Reading a minibinder's interface with ClpS

The starting design is a 63-residue minibinder that lays two helices against a largely helical face of ClpS, the ATP-dependent Clp protease adapter protein from Moraxellaceae. All structures and binding changes here come from computer predictions, with nothing measured at the bench.

Target: MTNTKMHFLPTFKILPMLPCCHLDNDNEQDTDLLLAPELKTEEPQYFAVVLYNDDYTPMGFVVEVLMDCFQMPMVKALEVMLAVHREGRGVAGVYSRDIAETKSWAVNTAARKAGYPLLALVEPC

Starting binder: MRERISFEFPRKVDGKIYEFSFDIEVDPDDKDMIEFIPEVMRRMRNLSIEEAEKAIELLKELQ

Here is the predicted structure of the unmutated complex.
Amino acid sequence: MTNTKMHFLPTFKILPMLPCCHLDNDNEQDTDLLLAPELKTEEPQYFAVVLYNDDYTPMGFVVEVLMDCFQMPMVKALEVMLAVHREGRGVAGVYSRDIAETKSWAVNTAARKAGYPLLALVEPC
Amino acid sequence: MRERISFEFPRKVDGKIYEFSFDIEVDPDDKDMIEFIPEVMRRMRNLSIEEAEKAIELLKELQ
């Protein structure tokens, strides 16, 4: 006798082009199209930890923090460091908000302790 | 002006020992790269040959 219908928020499509925002909207079949189904209000959000280039932080330090704080294999750490160097920024990983903030804090804290201006920021995806 | 730095590693593949070598040309005035090379060499000894080849490619792209 029980039929369960799932009720979900409208779809929100503000940033369709960011690749690091790959976690979906909820899987809702209901549509309130005339009410703009793109009006999803809340999604579980994923956050990128992004490292920014500077002229003072040694390449070795960047690779070390990528391997240690993000548990990256050596080749991946080199790829991210190359992106930071060539493009001015590189994504170290995508996490829930609390984890991304913890990792960003760990990188920035390690950098300042070592005397470098390396900057890690948490950016929504 | 550039200096050639060579990396040599023995590896055991299918019971046979091979000597693998890679090299890279670096600008001797690029102090960051020159100081970075020993760190890369140390870590490459723990990589597979395929990973080491990729690491060298990435180092070359930094220049």

On the binder's first helix, Asp32 and Met33 meet target Met59, while Phe36 nestles among target Met59, Gly60, Val63, Leu78 and Met81. Binder Val40, Arg43 and Leu47 gather around target Met74, and Arg43 also forms a salt bridge with target Glu64. The second helix runs along the target from Val75 to Arg86, using binder Glu51, Lys54, Leu58, Glu61 and Leu62. Each candidate edits the baseline, the best design so far, and is compared with it.

Predicted affinity for the F36T and E51T candidate falls sharply. The edits shrink the binder's aromatic contact with the patch around target Val63 and shorten the side chain resting on target Val75. No reliable pose emerges. Losing the ring is a plausible cause, but the two effects cannot be separated.

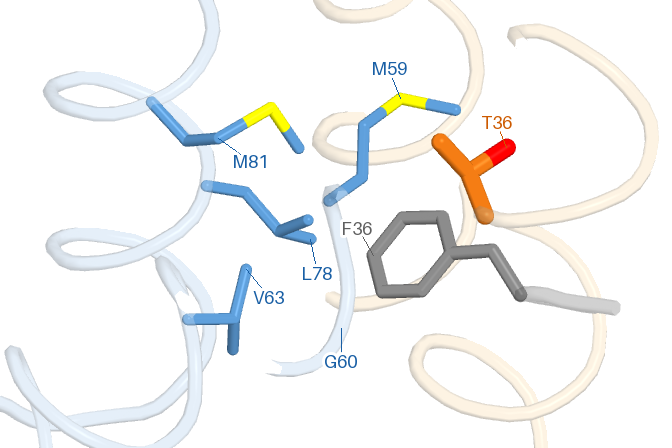
F36T (old side chain gray, new orange, target blue) is overlaid on the earlier pose near target Met59, Val63 and Leu78. Dashes in these pictures mark polar contacts in a single prediction; the text goes by what most predictions agree on, which may be fewer bonds.

The computed comparison of D32E with the baseline is negative for binding. Glutamate keeps the hydrogen bond to the backbone of target Met59 but loses contact with Pro58. The charge is unchanged, so the extra methylene may simply suit this target loop less well.

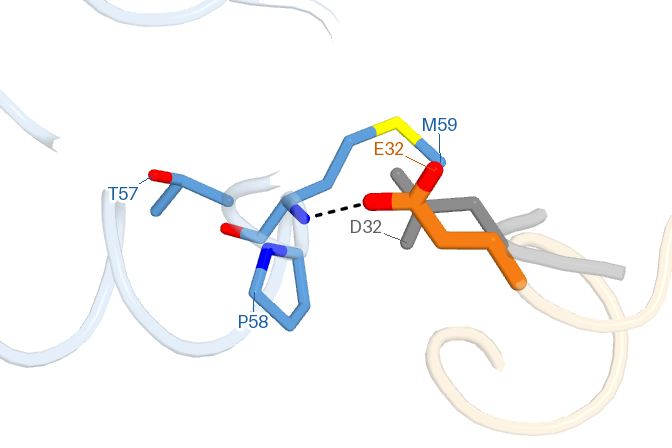
D32E is shown with target Thr57, Pro58 and Met59.

With L58E and E61M on the binder, predicted binding drops steeply. Leu58 lies against target Leu78 and Glu79, where a new negative charge would probably be unwelcome. Methionine also cannot reproduce Glu61's salt bridge to target Arg86. Either could matter, and the model finds no convincing pose.

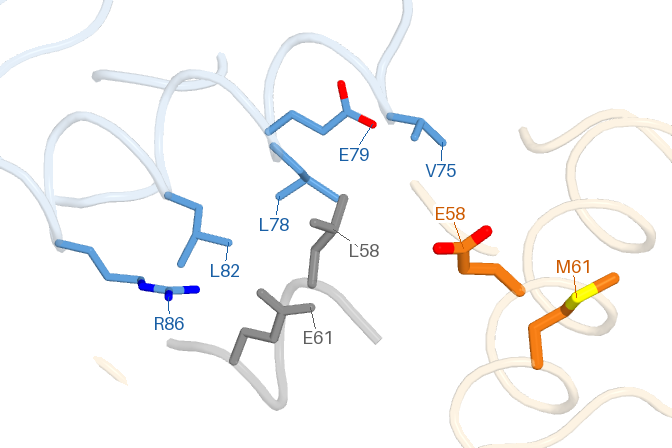
L58E and E61M are overlaid on the earlier pose near target Leu78, Glu79, Leu82 and Arg86.

In this model, F36Y appears to leave the binder far worse at binding ClpS. One added hydroxyl is enough to make the pose uncertain. The mostly nonpolar patch that holds Phe36 probably lacks either the room or a hydrogen-bond partner for it.

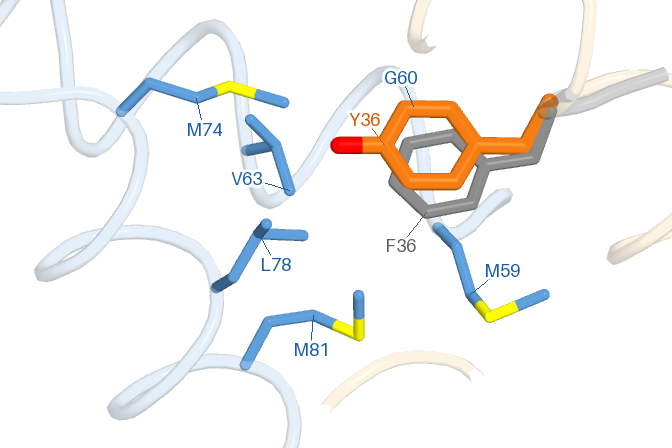
F36Y is overlaid on the earlier pose near target Met59, Val63, Leu78 and Met81.

P10E is predicted to make the binder more potent than the baseline. Neither residue at this first-strand position steadily touches ClpS. The pose shifts, bringing binder Val40 against target Leu78 and taking binder Glu61 off target Leu82. Proline lacks a backbone NH, so replacing it might help the strand, though the contacts do not explain the gain. P10E joins the baseline.

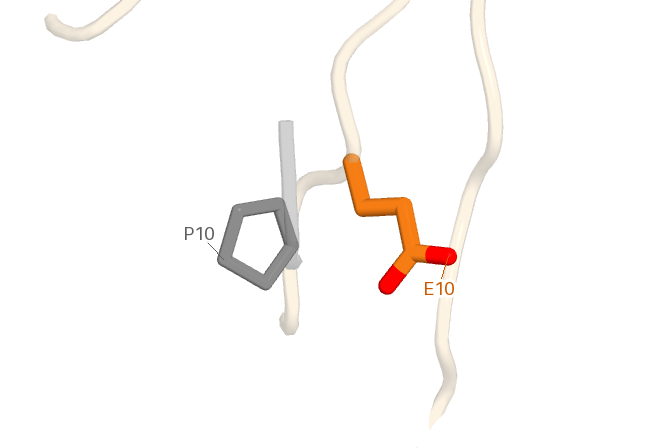
P10E is shown with no target residue close enough to draw.

Expected affinity goes far down with D32E and E35D. Binder Glu32 keeps both target Pro58 and the Met59 hydrogen bond this time, and position 35 has no steady contact before or after. The pose moves and binder Phe36 loses target Leu78, but the contacts give no clear reason for so large a drop.

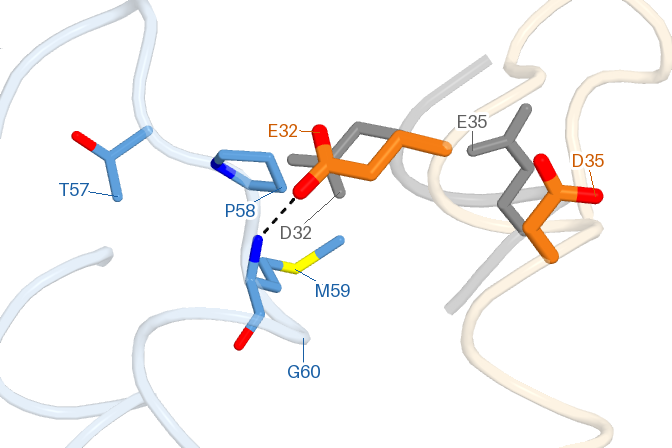
D32E and E35D are shown with target Thr57, Pro58, Met59 and Gly60.

For M33F with E61W, the computed outcome is strongly negative for binding. Phe33 only grazes target Met59, and Trp61 replaces the salt bridge to target Arg86 with a backbone hydrogen bond. Binder Val40 also leaves target Leu78 as the pose shifts. The bulky rings may fit less well than the flexible side chains they replace.

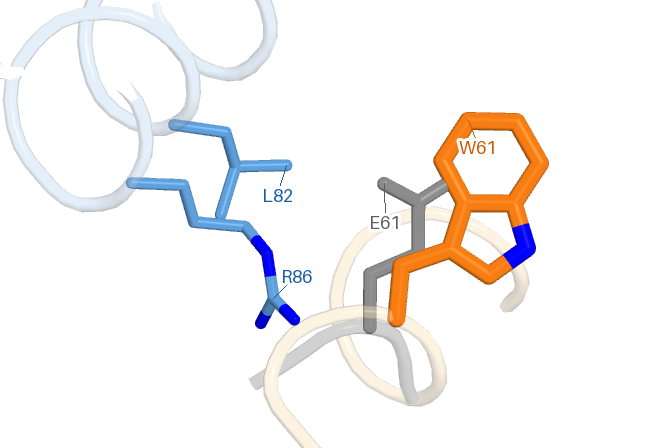
E61W is shown with target Leu82 and Arg86.

R11V and I37L together bring modelled binding up. Neither position makes steady contact with ClpS, before or after. Valine favors strands and leucine favors helices, matching their locations, so the benefit may come through the binder's fold. The pose shifts and binder Phe36 loses target Leu78, evidently a dispensable contact. Both edits enter the baseline.

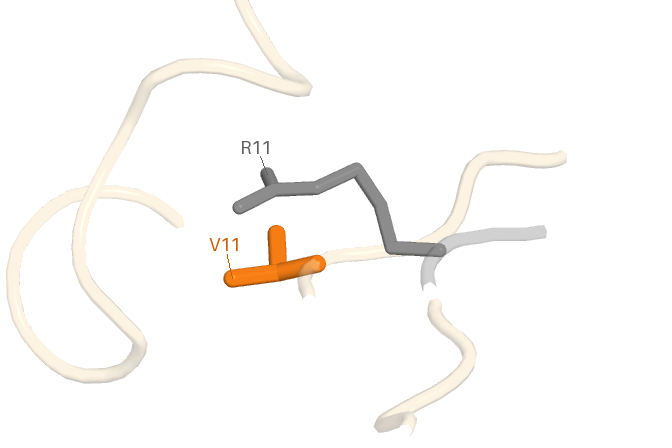
R11V is shown with no target residue close enough to draw.

M33K with E39D appears, in the model, to weaken binding. Lys33 still rests on target Met59, though it brings a charge near that nonpolar side chain. Asp39 gives up a faint contact with target Gly60, and aspartate is a poorer helix former than glutamate. Either edit could contribute.

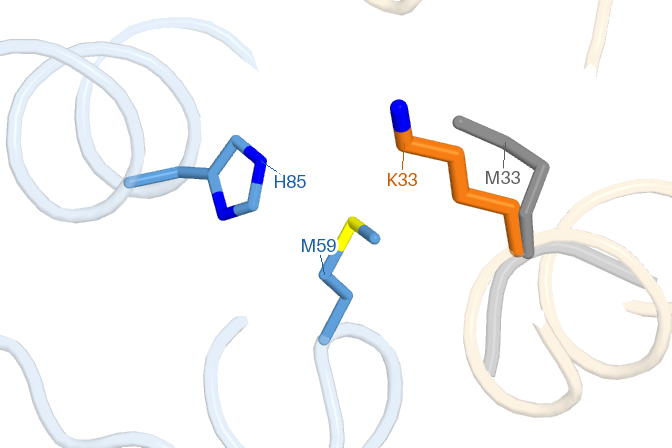
M33K is shown with target Met59 and His85.

D32E with E51D may render the binder much less potent, by prediction. Glu32 retains the contacts with target Pro58 and Met59, and Asp51 still touches target Val75. The contacts leave this loss unexplained.

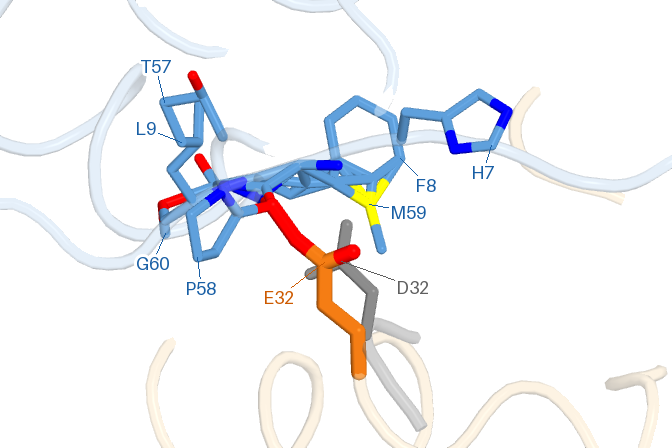
D32E is shown, with the old binder overlaid on the new pose, near target residues including Phe8, Pro58 and Met59.

Predicted affinity plunges for F36G with K54R. No dependable pose remains, so Arg54 cannot be judged against Lys54's contact with target Val75. Glycine removes the entire side chain facing target Met59, Gly60, Val63 and Met81 and tends to loosen helices. Given the F36Y result, position 36 is the likelier cause.

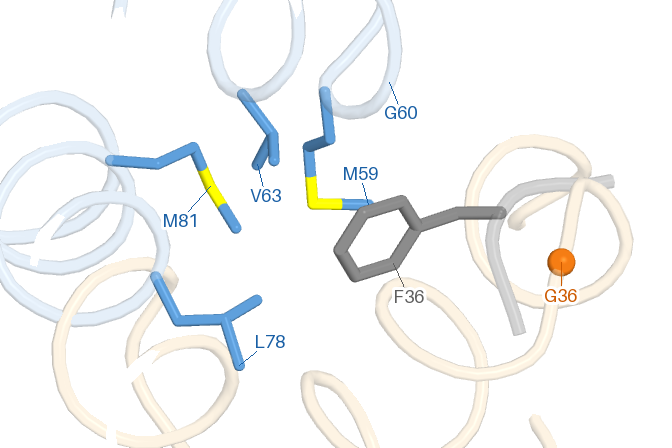
F36G is overlaid on the earlier pose near target Met59, Val63 and Met81.

Computed against the baseline, E39A with K54R is positive for binding. Arg54 stays on target Val75 and adds a salt bridge to Glu79, plausibly through its longer reach and broad charged tip. Ala39 drops the faint contact with target Gly60 but favors a helix. The bridge is an appealing explanation, although neither edit is tested alone. Both are carried forward.

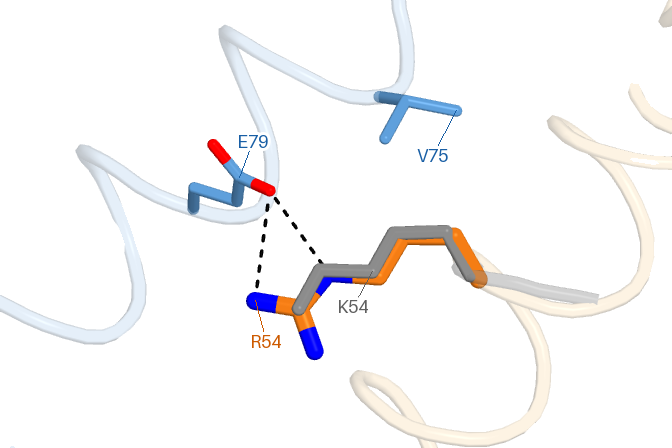
K54R is shown with target Val75 and Glu79.

D32E alone on this new baseline takes predicted binding down. The contacts with target Pro58 and Met59 all survive, so losing Pro58 cannot be the general explanation. Aspartate's shorter, less flexible side chain may hold the backbone hydrogen bond at less cost.

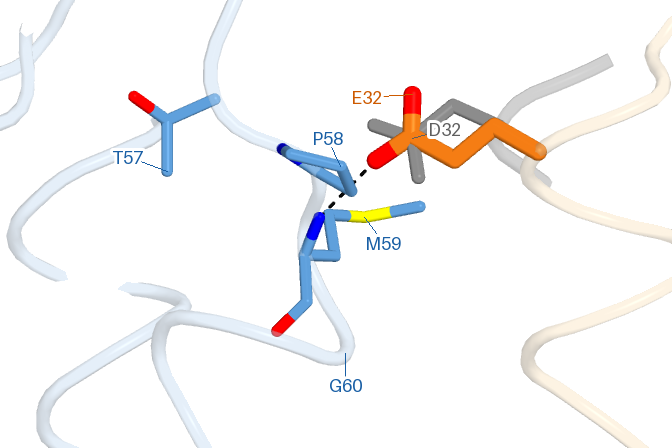
D32E is shown with target Thr57, Pro58, Met59 and Gly60.

In the model, R54K with L58M leaves the binder much worse at binding. Lys54 keeps target Val75 but loses the Glu79 salt bridge. In a shifted pose, Met58 touches target Val75 and Leu78 as well as Glu79 and Leu82. Broader contact thus need not mean a better design. The result fits a useful role for Arg54, though methionine may share the blame.

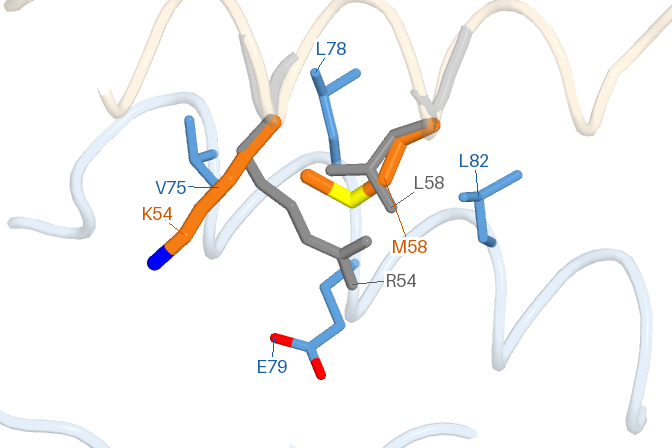
L58M and R54K are shown, with the old binder overlaid on the new pose, near target Val75, Leu78, Glu79 and Leu82.

D32E with M33K is expected to make the binder far less potent. Glu32 keeps its contacts, but Lys33 scarcely reaches target Met59, and binder Leu62 loses that residue as the pose moves. Thinner packing around Met59 may add to the cost of D32E.

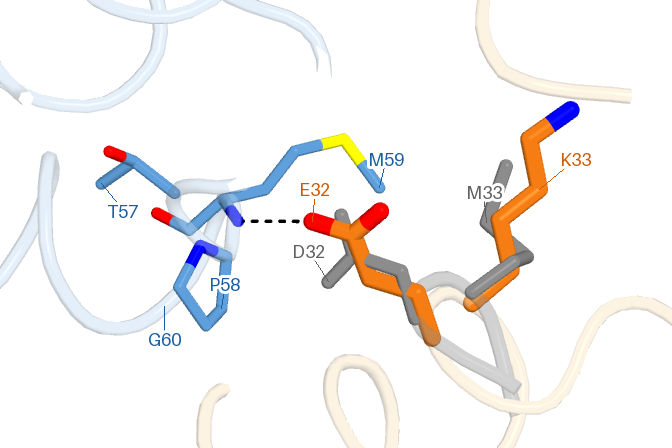
D32E and M33K are shown with target Thr57, Pro58, Met59 and Gly60.

Predicted affinity for F22L with D32E goes down. Position 22, on the binder's second strand, has no steady target contact either way, and Glu32 preserves those of Asp32. A shift brings binder Met44 onto target Met74, yet the outcome resembles that of D32E alone.

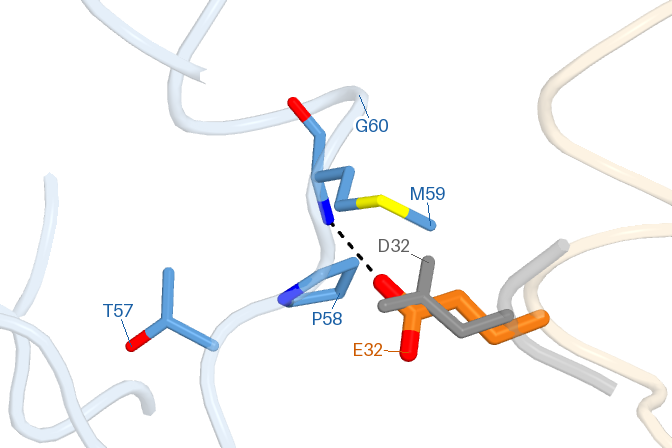
D32E is shown with target Thr57, Pro58, Met59 and Gly60.

The computed outcome for V40I with E61Q is essentially flat. In a shifted pose, the larger Ile40 reaches target Leu78 as well as Met74. Gln61 rests on target Leu82 and hydrogen-bonds to Arg86, both of which Glu61 only brushes in this baseline. The added contacts bring no clear gain, and the baseline stays.

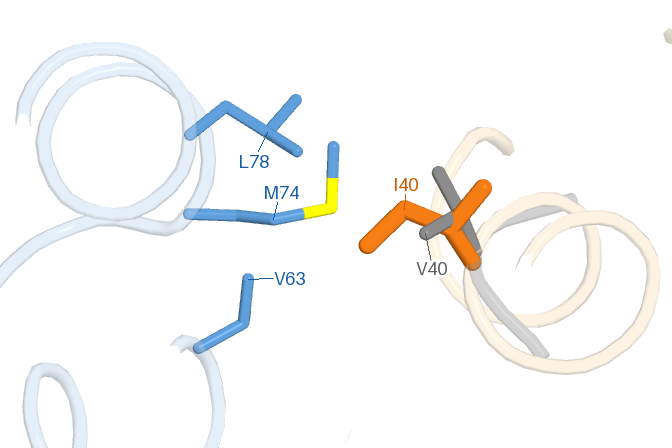
V40I is shown with target Val63, Met74 and Leu78.

With K16R and E61Q, modelled binding stays about level with the baseline. Binder position 16 has no steady target contact before or after, while Gln61 touches target Leu82 and makes a backbone hydrogen bond with Arg86. Two level results suggest that position 61 can do without its charge here. Neither edit is kept.

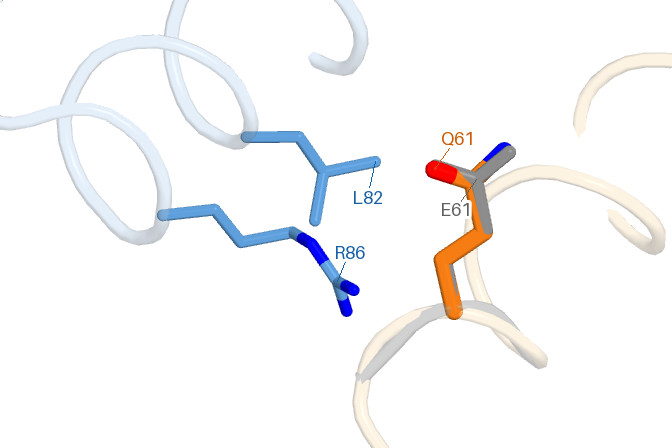
E61Q is shown with target Leu82 and Arg86.

The best design overall carries P10E, R11V, I37L, E39A and K54R. It is predicted to bind far better than the start, with a confidently modelled interface.

Final binder: MRERISFEFEVKVDGKIYEFSFDIEVDPDDKDMIEFLPAVMRRMRNLSIEEAERAIELLKELQ

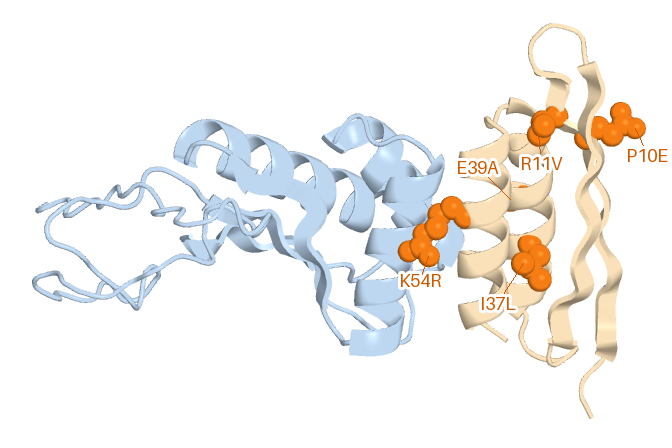
The final complex shows the target in pale blue, the binder in pale orange and the changed side chains as orange spheres.

On this face of ClpS, the predictions favor phenylalanine at binder position 36, against target Met59, Gly60, Val63 and Met81, and aspartate at 32, hydrogen-bonded to the Met59 backbone. The best design also places nonpolar Met33 and Leu62 on target Met59 and Leu58 on target Leu82, while Glu51 rests on target Val75. Binder Val40 and Leu47 cover target Met74, and Arg43 and Arg54 pair with target Glu64 and Glu79. Leu47, Leu62 and Arg43 are never varied, so their importance is inferred from the structure alone.

The predictions argue most directly against tyrosine at 36 and glutamate at 32. Paired edits also caution against small residues at 36, lysine or phenylalanine at 33, shorter side chains at 51, glutamate or methionine at 58, and methionine or tryptophan at 61, where glutamine seems tolerated. Finally, four of the five retained edits make no steady contact with ClpS, which suggests that the residues supporting the binder's strands and helices deserve attention too.